# Shaping a nanobody against an ANR family transcriptional regulator

Our target is an ANR family transcriptional regulator from Enterobacteriaceae: MKMYIKNNRQQEAKACHYRQAGKRAVILEVRGFWMEAAEAWRRAACIAPRTDWQLFARKRAEHCHRRCRGRV

Our starting binder is a nanobody: QLQLVETGGGLVKPGGSLRLSCVVSGFNVEFNWMAWVRQAPGKELEWVSTIFPPLDIIYYEDSVRGRFTISTDNAKNTLYLQMSSLKPEDTAVYYCARAPLRSPTSVEYFGPWGQGTQVTVSS

Backbone model:
Amino acid sequence: MKMYIKNNRQQEAKACHYRQAGKRAVILEVRGFWMEAAEAWRRAACIAPRTDWQLFARKRAEHCHRRCRGRV
Amino acid sequence: QLQLVETGGGLVKPGGSLRLSCVVSGFNVEFNWMAWVRQAPGKELEWVSTIFPPLDIIYYEDSVRGRFTISTDNAKNTLYLQMSSLKPEDTAVYYCARAPLRSPTSVEYFGPWGQGTQVTVSS
């Protein structure tokens, strides 16, 4: 009981932080702030609680970085 | 290669409920914006709801908010629409589709699409 509650709360907190960072990154990407979006996606990847969520965020960061290079 | 298949439509009386399913192959529902769209007889496509599972982002069109629930089962790669308190004006062909990140509620940018499932709400 105690061990389950502790682990669930830790995983829920990591998922909450990831979702907050990802939502910020989406807002920046939608608005076309490509460098800022790339940085926000990298932050989400850093705190991701799952490897597949980390890889997704890294792919988005790379996408936004490429778009930043093309805005000249 | 990319395929979306809707099921679960049917005839139901006003106030009734249905659950629509959309089985997806060729891409992961979990990492995509997924949407339900409907088309009533003689009407244009109308966006219903969109979900982005990794971020727990969900949007509903105002007329269905509180009556419809969008969800996913990522293990089955399936999108759902639970419809409750159905009204005659909910009668339509219901489609599932993938939506783009930057326009998740604007149907003109959606794709790929399913073939649709008919929902009829009538006495």
């Amino acid at each position: 009981m105690k061990m389950y509650i502790k682990n669930n709360r830790q995983q829920e907190a990591k998922a909450c932080h990831y979702r907050q960072a990802g939502k910020r990154a989406v807002i920046l990407e939608v608005r076309g702030f490509w460098m800022e979006a790339a940085e926000a996606w990298r932050r989400a990847a850093c705190i991701a609680p799952r490897t597949d969520w980390q890889l997704f965020a890294r792919k988005r960061a790379e996408h936004c970085h490429r778009r930043c290079r093309g805005r000249v | 290669q990319l395929q979306l298949v809707e099921t679960g439509g049917g005839l139901v009386k006003p106030g009734g409920s249905l659950r629509l399913s959309c089985v997806v192959s060729g891409f992961n529902v979990e990492f995509n914006w997924m949407a339900w769209v409907r088309q009533a007889p003689g009407k244009e496509l109308e966006w219903v709801s969109t979900i982005f599972p990794p971020l727990d982002i969900i949007y509903y069109e105002d007329s269905v908010r509180g009556r419809f629930t969008i969800s996913t089962d990522n293990a089955k790669n399936t999108l759902y629409l639970q419809m409750s308190s159905l009204k005659p004006e909910d009668t339509a062909v219901y489609y599932c589709a993938r939506a783009p990140l930057r326009s998740p509620t604007s149907v003109e940018y959606f794709g790929p699409w399913g073939q649709g499932t008919q929902v009829t709400v009538s006495s």

Numbering runs sequentially along each chain, without an antibody scheme. Every structure and effect here is computational: each verdict comes from a model's assessment of a predicted interface, with no assay behind it.

The site is mostly helical, so let's walk across it by binder loop. In CDR1, Glu30 and Phe31 face the target's Arg50, Asp52, Trp53 and Phe56, while Trp33 touches its Val26. In CDR2, Phe52 meets target Phe56, and Leu55 and Ile57 cover the target stretch from Tyr18 to Lys23. In CDR3, Leu101 and Arg102 reach the target's Val26, Glu29, Val30 and Trp34.

Each trial makes its swaps on the best design so far and is judged against that design.

## Phenylalanine 31 to valine, tryptophan 33 to isoleucine

We begin with phenylalanine 31 to valine and tryptophan 33 to isoleucine, a pair predicted to be deleterious. Originally, Phe31 lies against target Asp52, Trp53 and Phe56, and Trp33 against target Val26. Smaller side chains may cover these poorly, but the variant has no reliable placement, and we can't blame either swap alone.

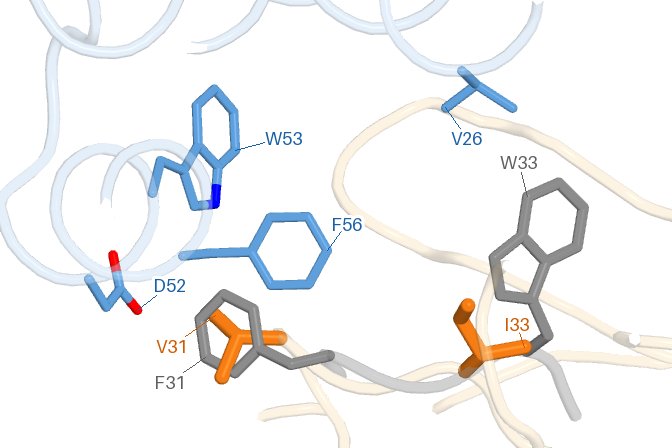
Phenylalanine 31 to valine and tryptophan 33 to isoleucine, with old side chains gray, new ones orange, and target Val26, Asp52, Trp53 and Phe56 blue. Each close-up shows one of several predicted models, with close polar atoms joined by dashes; only those that persist from model to model count as bonds in the text.

## Phenylalanine 31 to tryptophan

Swapping phenylalanine 31 to tryptophan is predicted to be deleterious. The side chain stays aromatic, so perhaps the double ring fits less well beside the target's Trp53 and Phe56. The modelled complex is too uncertain to confirm this.

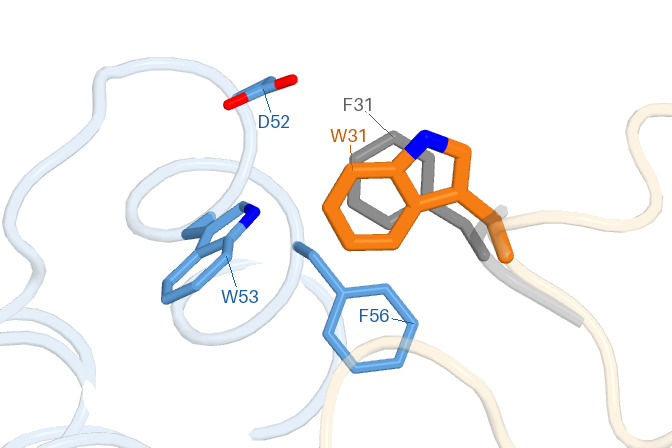
Phenylalanine 31 to tryptophan, beside target Asp52, Trp53 and Phe56.

## Phenylalanine 52 to isoleucine

For phenylalanine 52 to isoleucine, the prediction is strongly deleterious. The binder's ring rests on target Phe56, and a branched aliphatic chain may be a poor substitute for that flat face. Where the isoleucine would sit remains unclear.

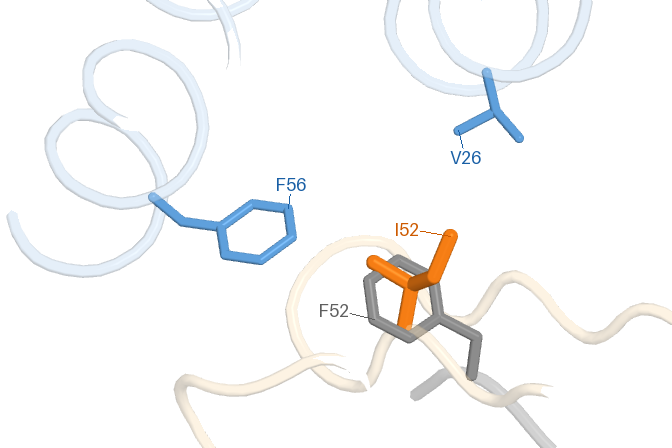
Phenylalanine 52 to isoleucine, with target Val26 and Phe56.

## Leucine 101 to proline, arginine 102 to proline

Together, leucine 101 to proline and arginine 102 to proline are predicted to be strongly deleterious. Leu101 touches target Val26 and Glu29, while Arg102 hydrogen-bonds to the target backbone at Glu29 and Val30. Prolines cannot donate such bonds and may distort the loop, though we have no trustworthy pose to check.

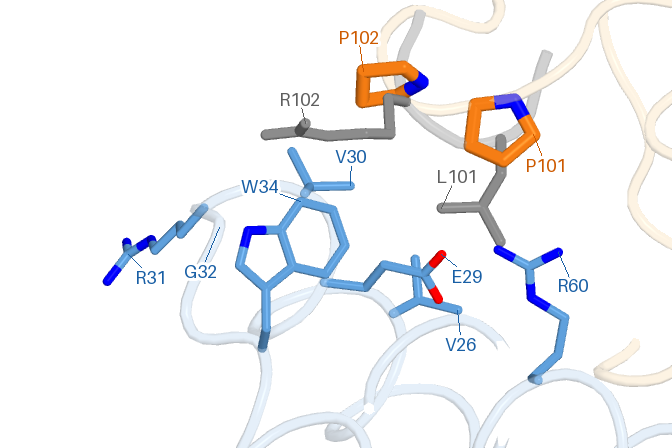
Leucine 101 to proline and arginine 102 to proline, laid onto the earlier design's pose near target Val26, Glu29, Val30 and Trp34.

## Glutamate 30 to tyrosine

Next, glutamate 30 to tyrosine is predicted to be deleterious. Glu30 forms a salt bridge with target Arg50 and a hydrogen bond with Trp53, while sitting near the target's like-charged Asp52. Tyrosine removes the charge and adds bulk; without a dependable structure, this trial can't separate the two.

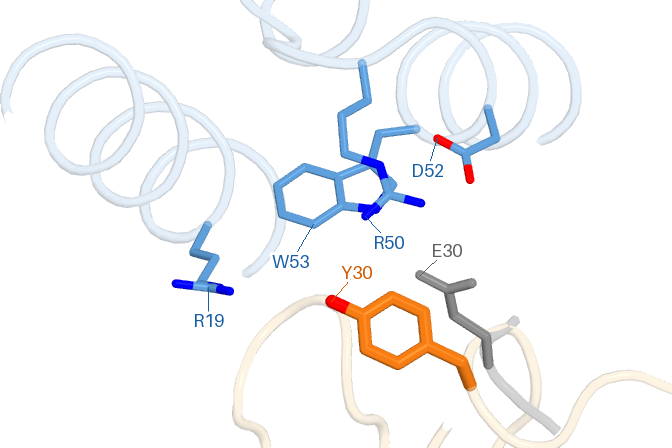
Glutamate 30 to tyrosine, near target Arg50, Asp52 and Trp53.

## Phenylalanine 52 to tryptophan

A strongly deleterious effect is predicted for phenylalanine 52 to tryptophan. The binder no longer settles convincingly on the target. Since isoleucine also fares badly, the contact with target Phe56 seems to depend on shape as well as hydrophobicity.

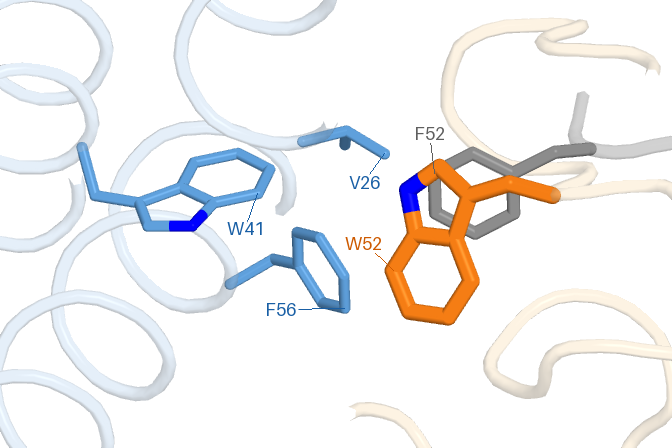
Phenylalanine 52 to tryptophan, with target Val26, Trp41 and Phe56.

## Phenylalanine 31 to leucine

Changing phenylalanine 31 to leucine is predicted to be deleterious, so the starting design stays. Leucine is hydrophobic but offers no ring to the target's Trp53 and Phe56. That may explain the loss, although its own contacts are unresolved.

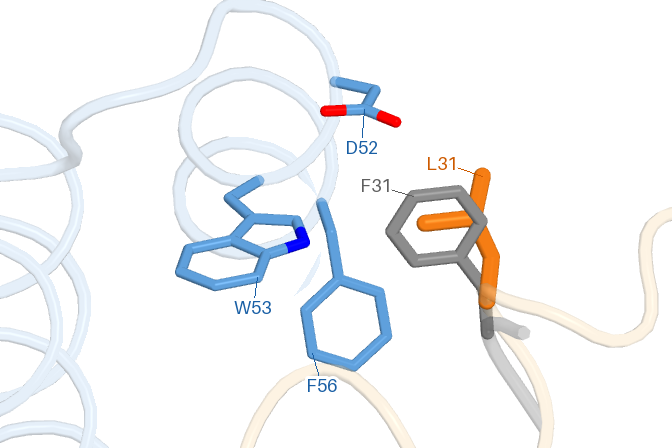
Phenylalanine 31 to leucine, beside target Asp52, Trp53 and Phe56.

## Leucine 101 to phenylalanine, glycine 111 to aspartate

Leucine 101 to phenylalanine, paired with glycine 111 to aspartate, is predicted to be beneficial. Phe101 keeps leucine's contacts with target Val26 and Glu29 and also reaches Trp41 and Arg60, whose flat groups make good partners for a ring. Binder position 111 has no lasting contact before or after. The ring is the likelier cause, but neither swap is tested alone. We carry both forward.

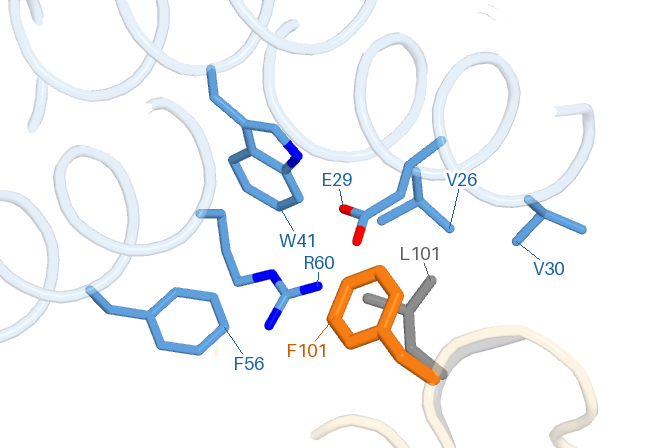
Leucine 101 to phenylalanine, among target Val26, Glu29, Trp41 and Arg60.

## Arginine 102 to glycine

With arginine 102 to glycine, the predicted effect is deleterious. Arginine bonds to the target backbone and leans on its Val30 and Trp34, whereas glycine only grazes Val30. Those interactions apparently outweigh any repulsion between Arg102 and the target's nearby Arg67.

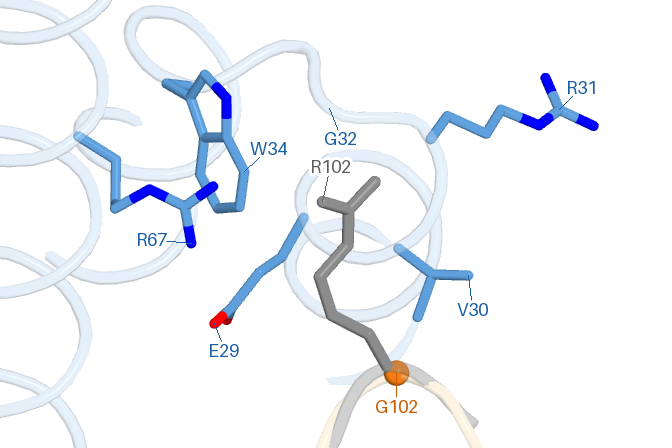
Arginine 102 to glycine, with target Glu29, Val30, Trp34 and Arg67.

## Phenylalanine 31 to methionine

The swap of phenylalanine 31 to methionine is predicted to be deleterious. Methionine still meets target Asp52 and Phe56 but misses Trp53. Elsewhere, binder Trp33 leaves target Val26, and Arg102 loses its bond to the backbone of target Glu29. Taken with the earlier replacements, this suggests that a phenyl ring best matches this spot.

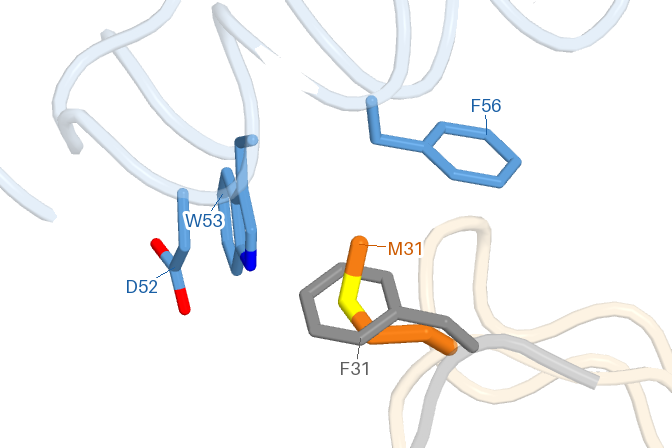
Phenylalanine 31 to methionine, beside target Asp52, Trp53 and Phe56.

## Proline 53 to alanine

Now take proline 53 to alanine, which is predicted to be beneficial. Neither binder residue touches the target consistently, so contacts don't explain the gain. Removing proline might let CDR2 adjust its shape. Ala53 joins the best design so far.

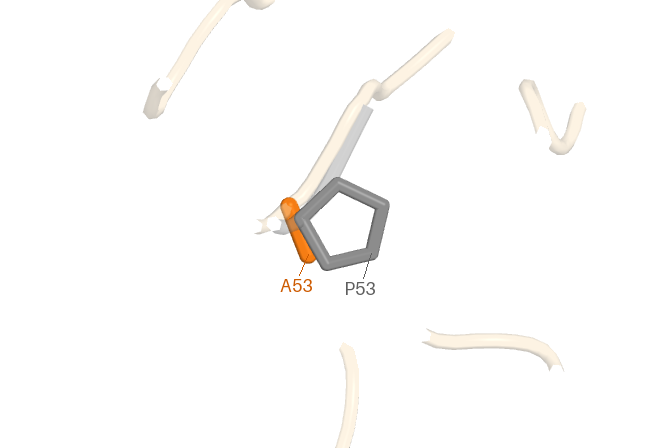
Proline 53 to alanine, with no target residue close enough to draw.

## Leucine 55 to phenylalanine, isoleucine 57 to leucine

Combining leucine 55 to phenylalanine with isoleucine 57 to leucine is predicted to be strongly deleterious. At this stage Leu55 touches target Tyr18 and Gly22, and phenylalanine adds Arg19, Val26 and Trp41. Position 57 meets target Lys23 and Val26 either way. Notice that broader contact need not mean a better fit: these contacts don't account for the drop, and either swap could be responsible.

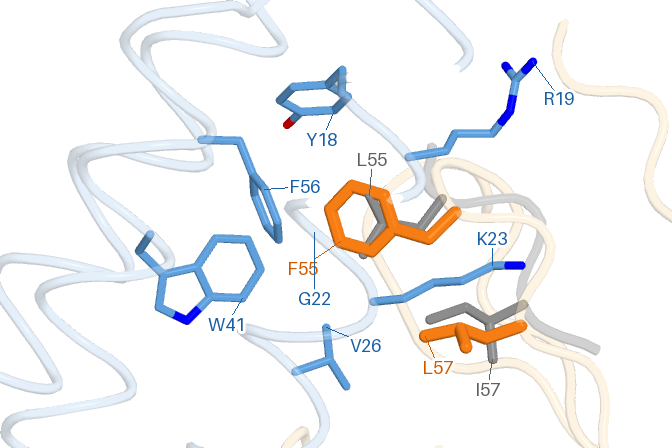
Leucine 55 to phenylalanine and isoleucine 57 to leucine, near target Tyr18, Arg19, Gly22, Lys23, Val26 and Trp41.

## Proline 54 to leucine

For proline 54 to leucine, the prediction is strongly beneficial. The binder's backbone hydrogen bond to target Arg19 survives, and the new side chain nestles against the target's Tyr18, Trp53 and Phe56. Leucine plausibly covers an aromatic patch that proline cannot reach. We keep Leu54.

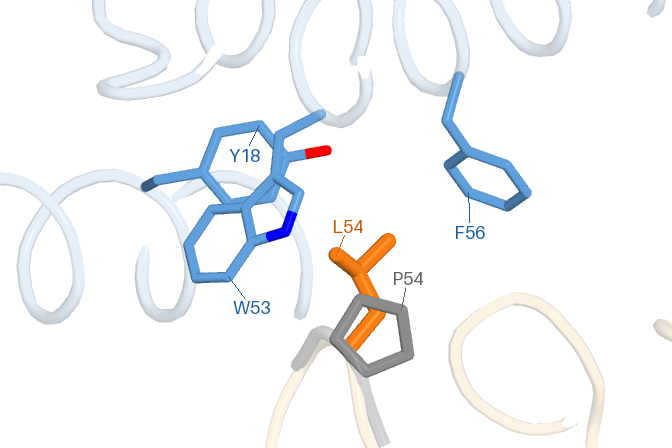
Proline 54 to leucine, with target Tyr18, Trp53 and Phe56.

## Leucine 55 to isoleucine, arginine 102 to asparagine

Leucine 55 to isoleucine and arginine 102 to asparagine are jointly predicted to be deleterious. Ile55 retains leucine's target partners, Tyr18, Arg19, Gly22 and Lys23. The shorter Asn102 loses arginine's hydrogen bonds and merely skims the surface, although binder Phe52 and Pro104 gain contact with target Val26 and Val30, respectively. Position 102 is the natural suspect, given the glycine result, but isoleucine may contribute.

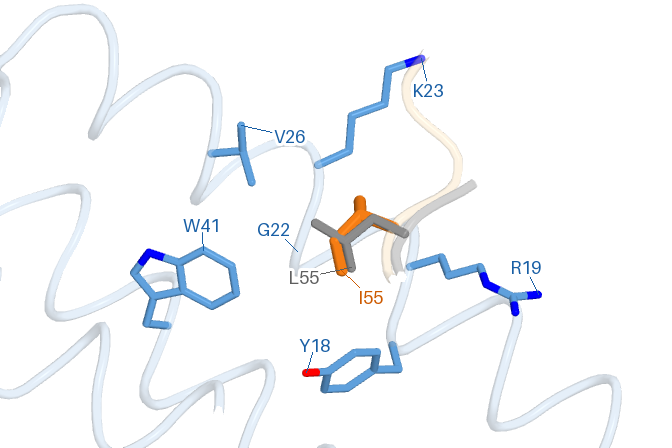
Leucine 55 to isoleucine, along target Tyr18, Arg19, Gly22 and Lys23.

## Leucine 55 to glutamine

Turning leucine 55 to glutamine is predicted to be strongly deleterious. Contact with target Tyr18 and Gly22 persists, but Arg19 and Lys23 drop away, and binder Phe52 newly touching target Val26 doesn't compensate. Gly22 leaves the target helix exposed between the hydrocarbon stems of its neighbours, a surface that probably suits leucine better than a polar amide.

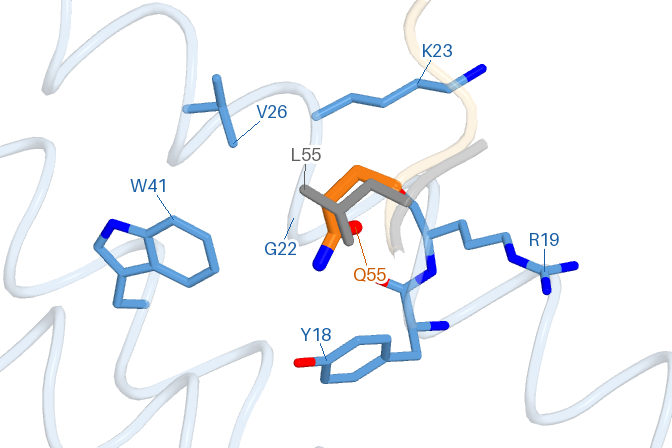
Leucine 55 to glutamine, along target Tyr18, Arg19, Gly22 and Lys23.

## Arginine 102 to tyrosine

Arginine 102 to tyrosine is predicted to be neutral. Tyrosine trades the bonds to the target backbone for hydrogen bonds with Glu29, Arg60 and His63, and lies against the target's Glu29, Val30 and Trp34. The like-charge pairing with target Arg67 disappears, but so does binder Phe101's contact with target Trp41. Gains and losses seem to balance, and Arg102 stays.

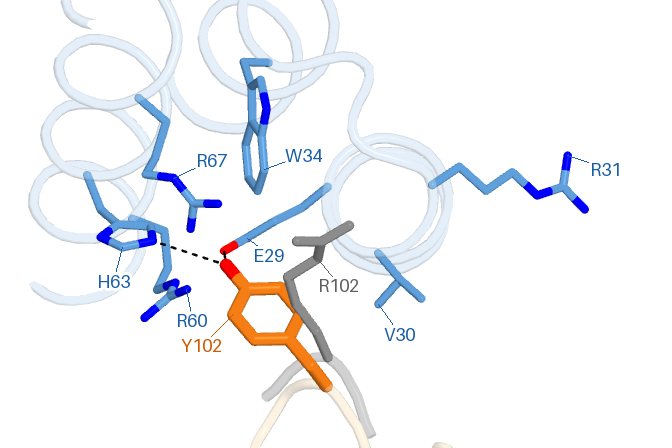
Arginine 102 to tyrosine, among target Glu29, Val30, Trp34, Arg60 and His63.

## Phenylalanine 52 to isoleucine, beside Ala53 and Leu54

On the best design so far, phenylalanine 52 to isoleucine is predicted to be deleterious. This time we can read the contacts: isoleucine loses target Phe56 and finds no stable partner. Binder Phe101 picks up Phe56, while Leu55 loses target Arg19. The penalty is milder than before, but the ring still appears to matter.

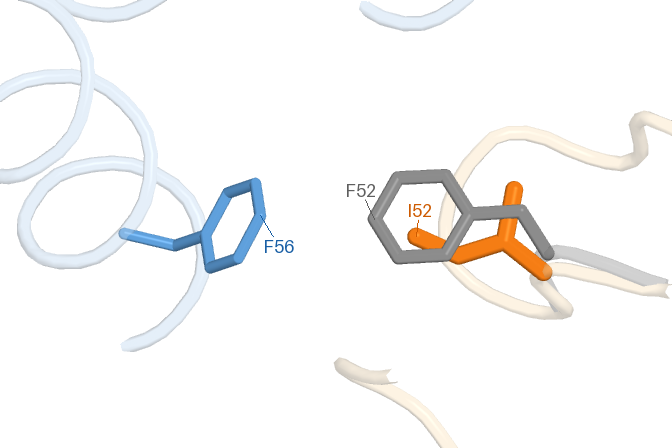
Phenylalanine 52 to isoleucine, beside target Phe56.

## Glutamate 30 to isoleucine

A neutral effect is predicted for glutamate 30 to isoleucine. The salt bridge to target Arg50 and the hydrogen bond to Trp53 give way to nonpolar contact with that tryptophan, and the like charge beside target Asp52 is gone. The salt bridge thus looks replaceable, and tyrosine's earlier penalty more likely reflects size or shape than lost charge. We retain Glu30.

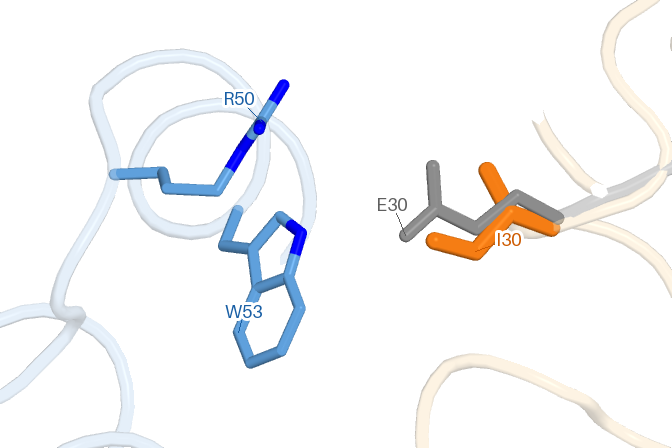
Glutamate 30 to isoleucine, with target Arg50 and Trp53.

## The design with Ala53, Leu54, Phe101 and Asp111

The overall best design carries proline 53 to alanine, proline 54 to leucine, leucine 101 to phenylalanine and glycine 111 to aspartate. Together these are predicted to be strongly beneficial relative to the start, and the interface is modelled with confidence.

Here is its sequence: QLQLVETGGGLVKPGGSLRLSCVVSGFNVEFNWMAWVRQAPGKELEWVSTIFALLDIIYYEDSVRGRFTISTDNAKNTLYLQMSSLKPEDTAVYYCARAPFRSPTSVEYFDPWGQGTQVTVSS

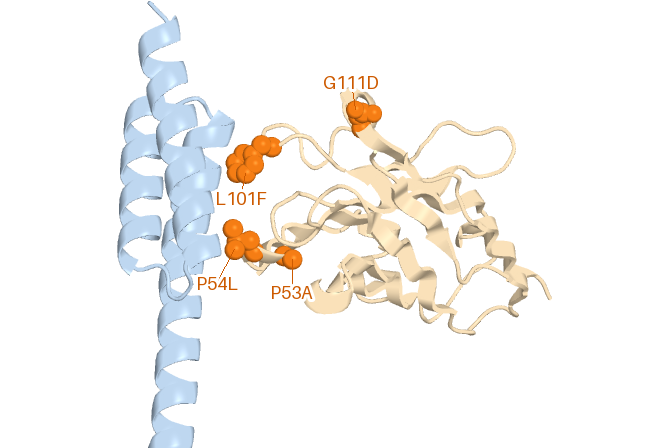
The whole final complex, with the target pale blue, the binder pale orange and side chains that differ from the start as orange spheres.

## What this target wants from a binder

The predictions favor closely fitted hydrophobic side chains. Around the target's Tyr18, Trp53 and Phe56, that means phenylalanine at binder positions 31 and 52 and leucine at 54. They also favor Leu55 over target Gly22, and alanine over proline at binder position 53. Phe101, tested only alongside Asp111, extends the interface to target Trp41 and Arg60.

Polar contacts allow more choice. Binder position 102 appears to need a long side chain that can both hydrogen-bond and cover target Val30 and Trp34, as arginine and tyrosine do. At binder position 30, glutamate and isoleucine fare about equally.

In the binder, the predictions argue against tyrosine at 30, larger rings or nonaromatic chains at 31 and 52, glutamine at 55, glycine at 102, and paired prolines at 101 and 102.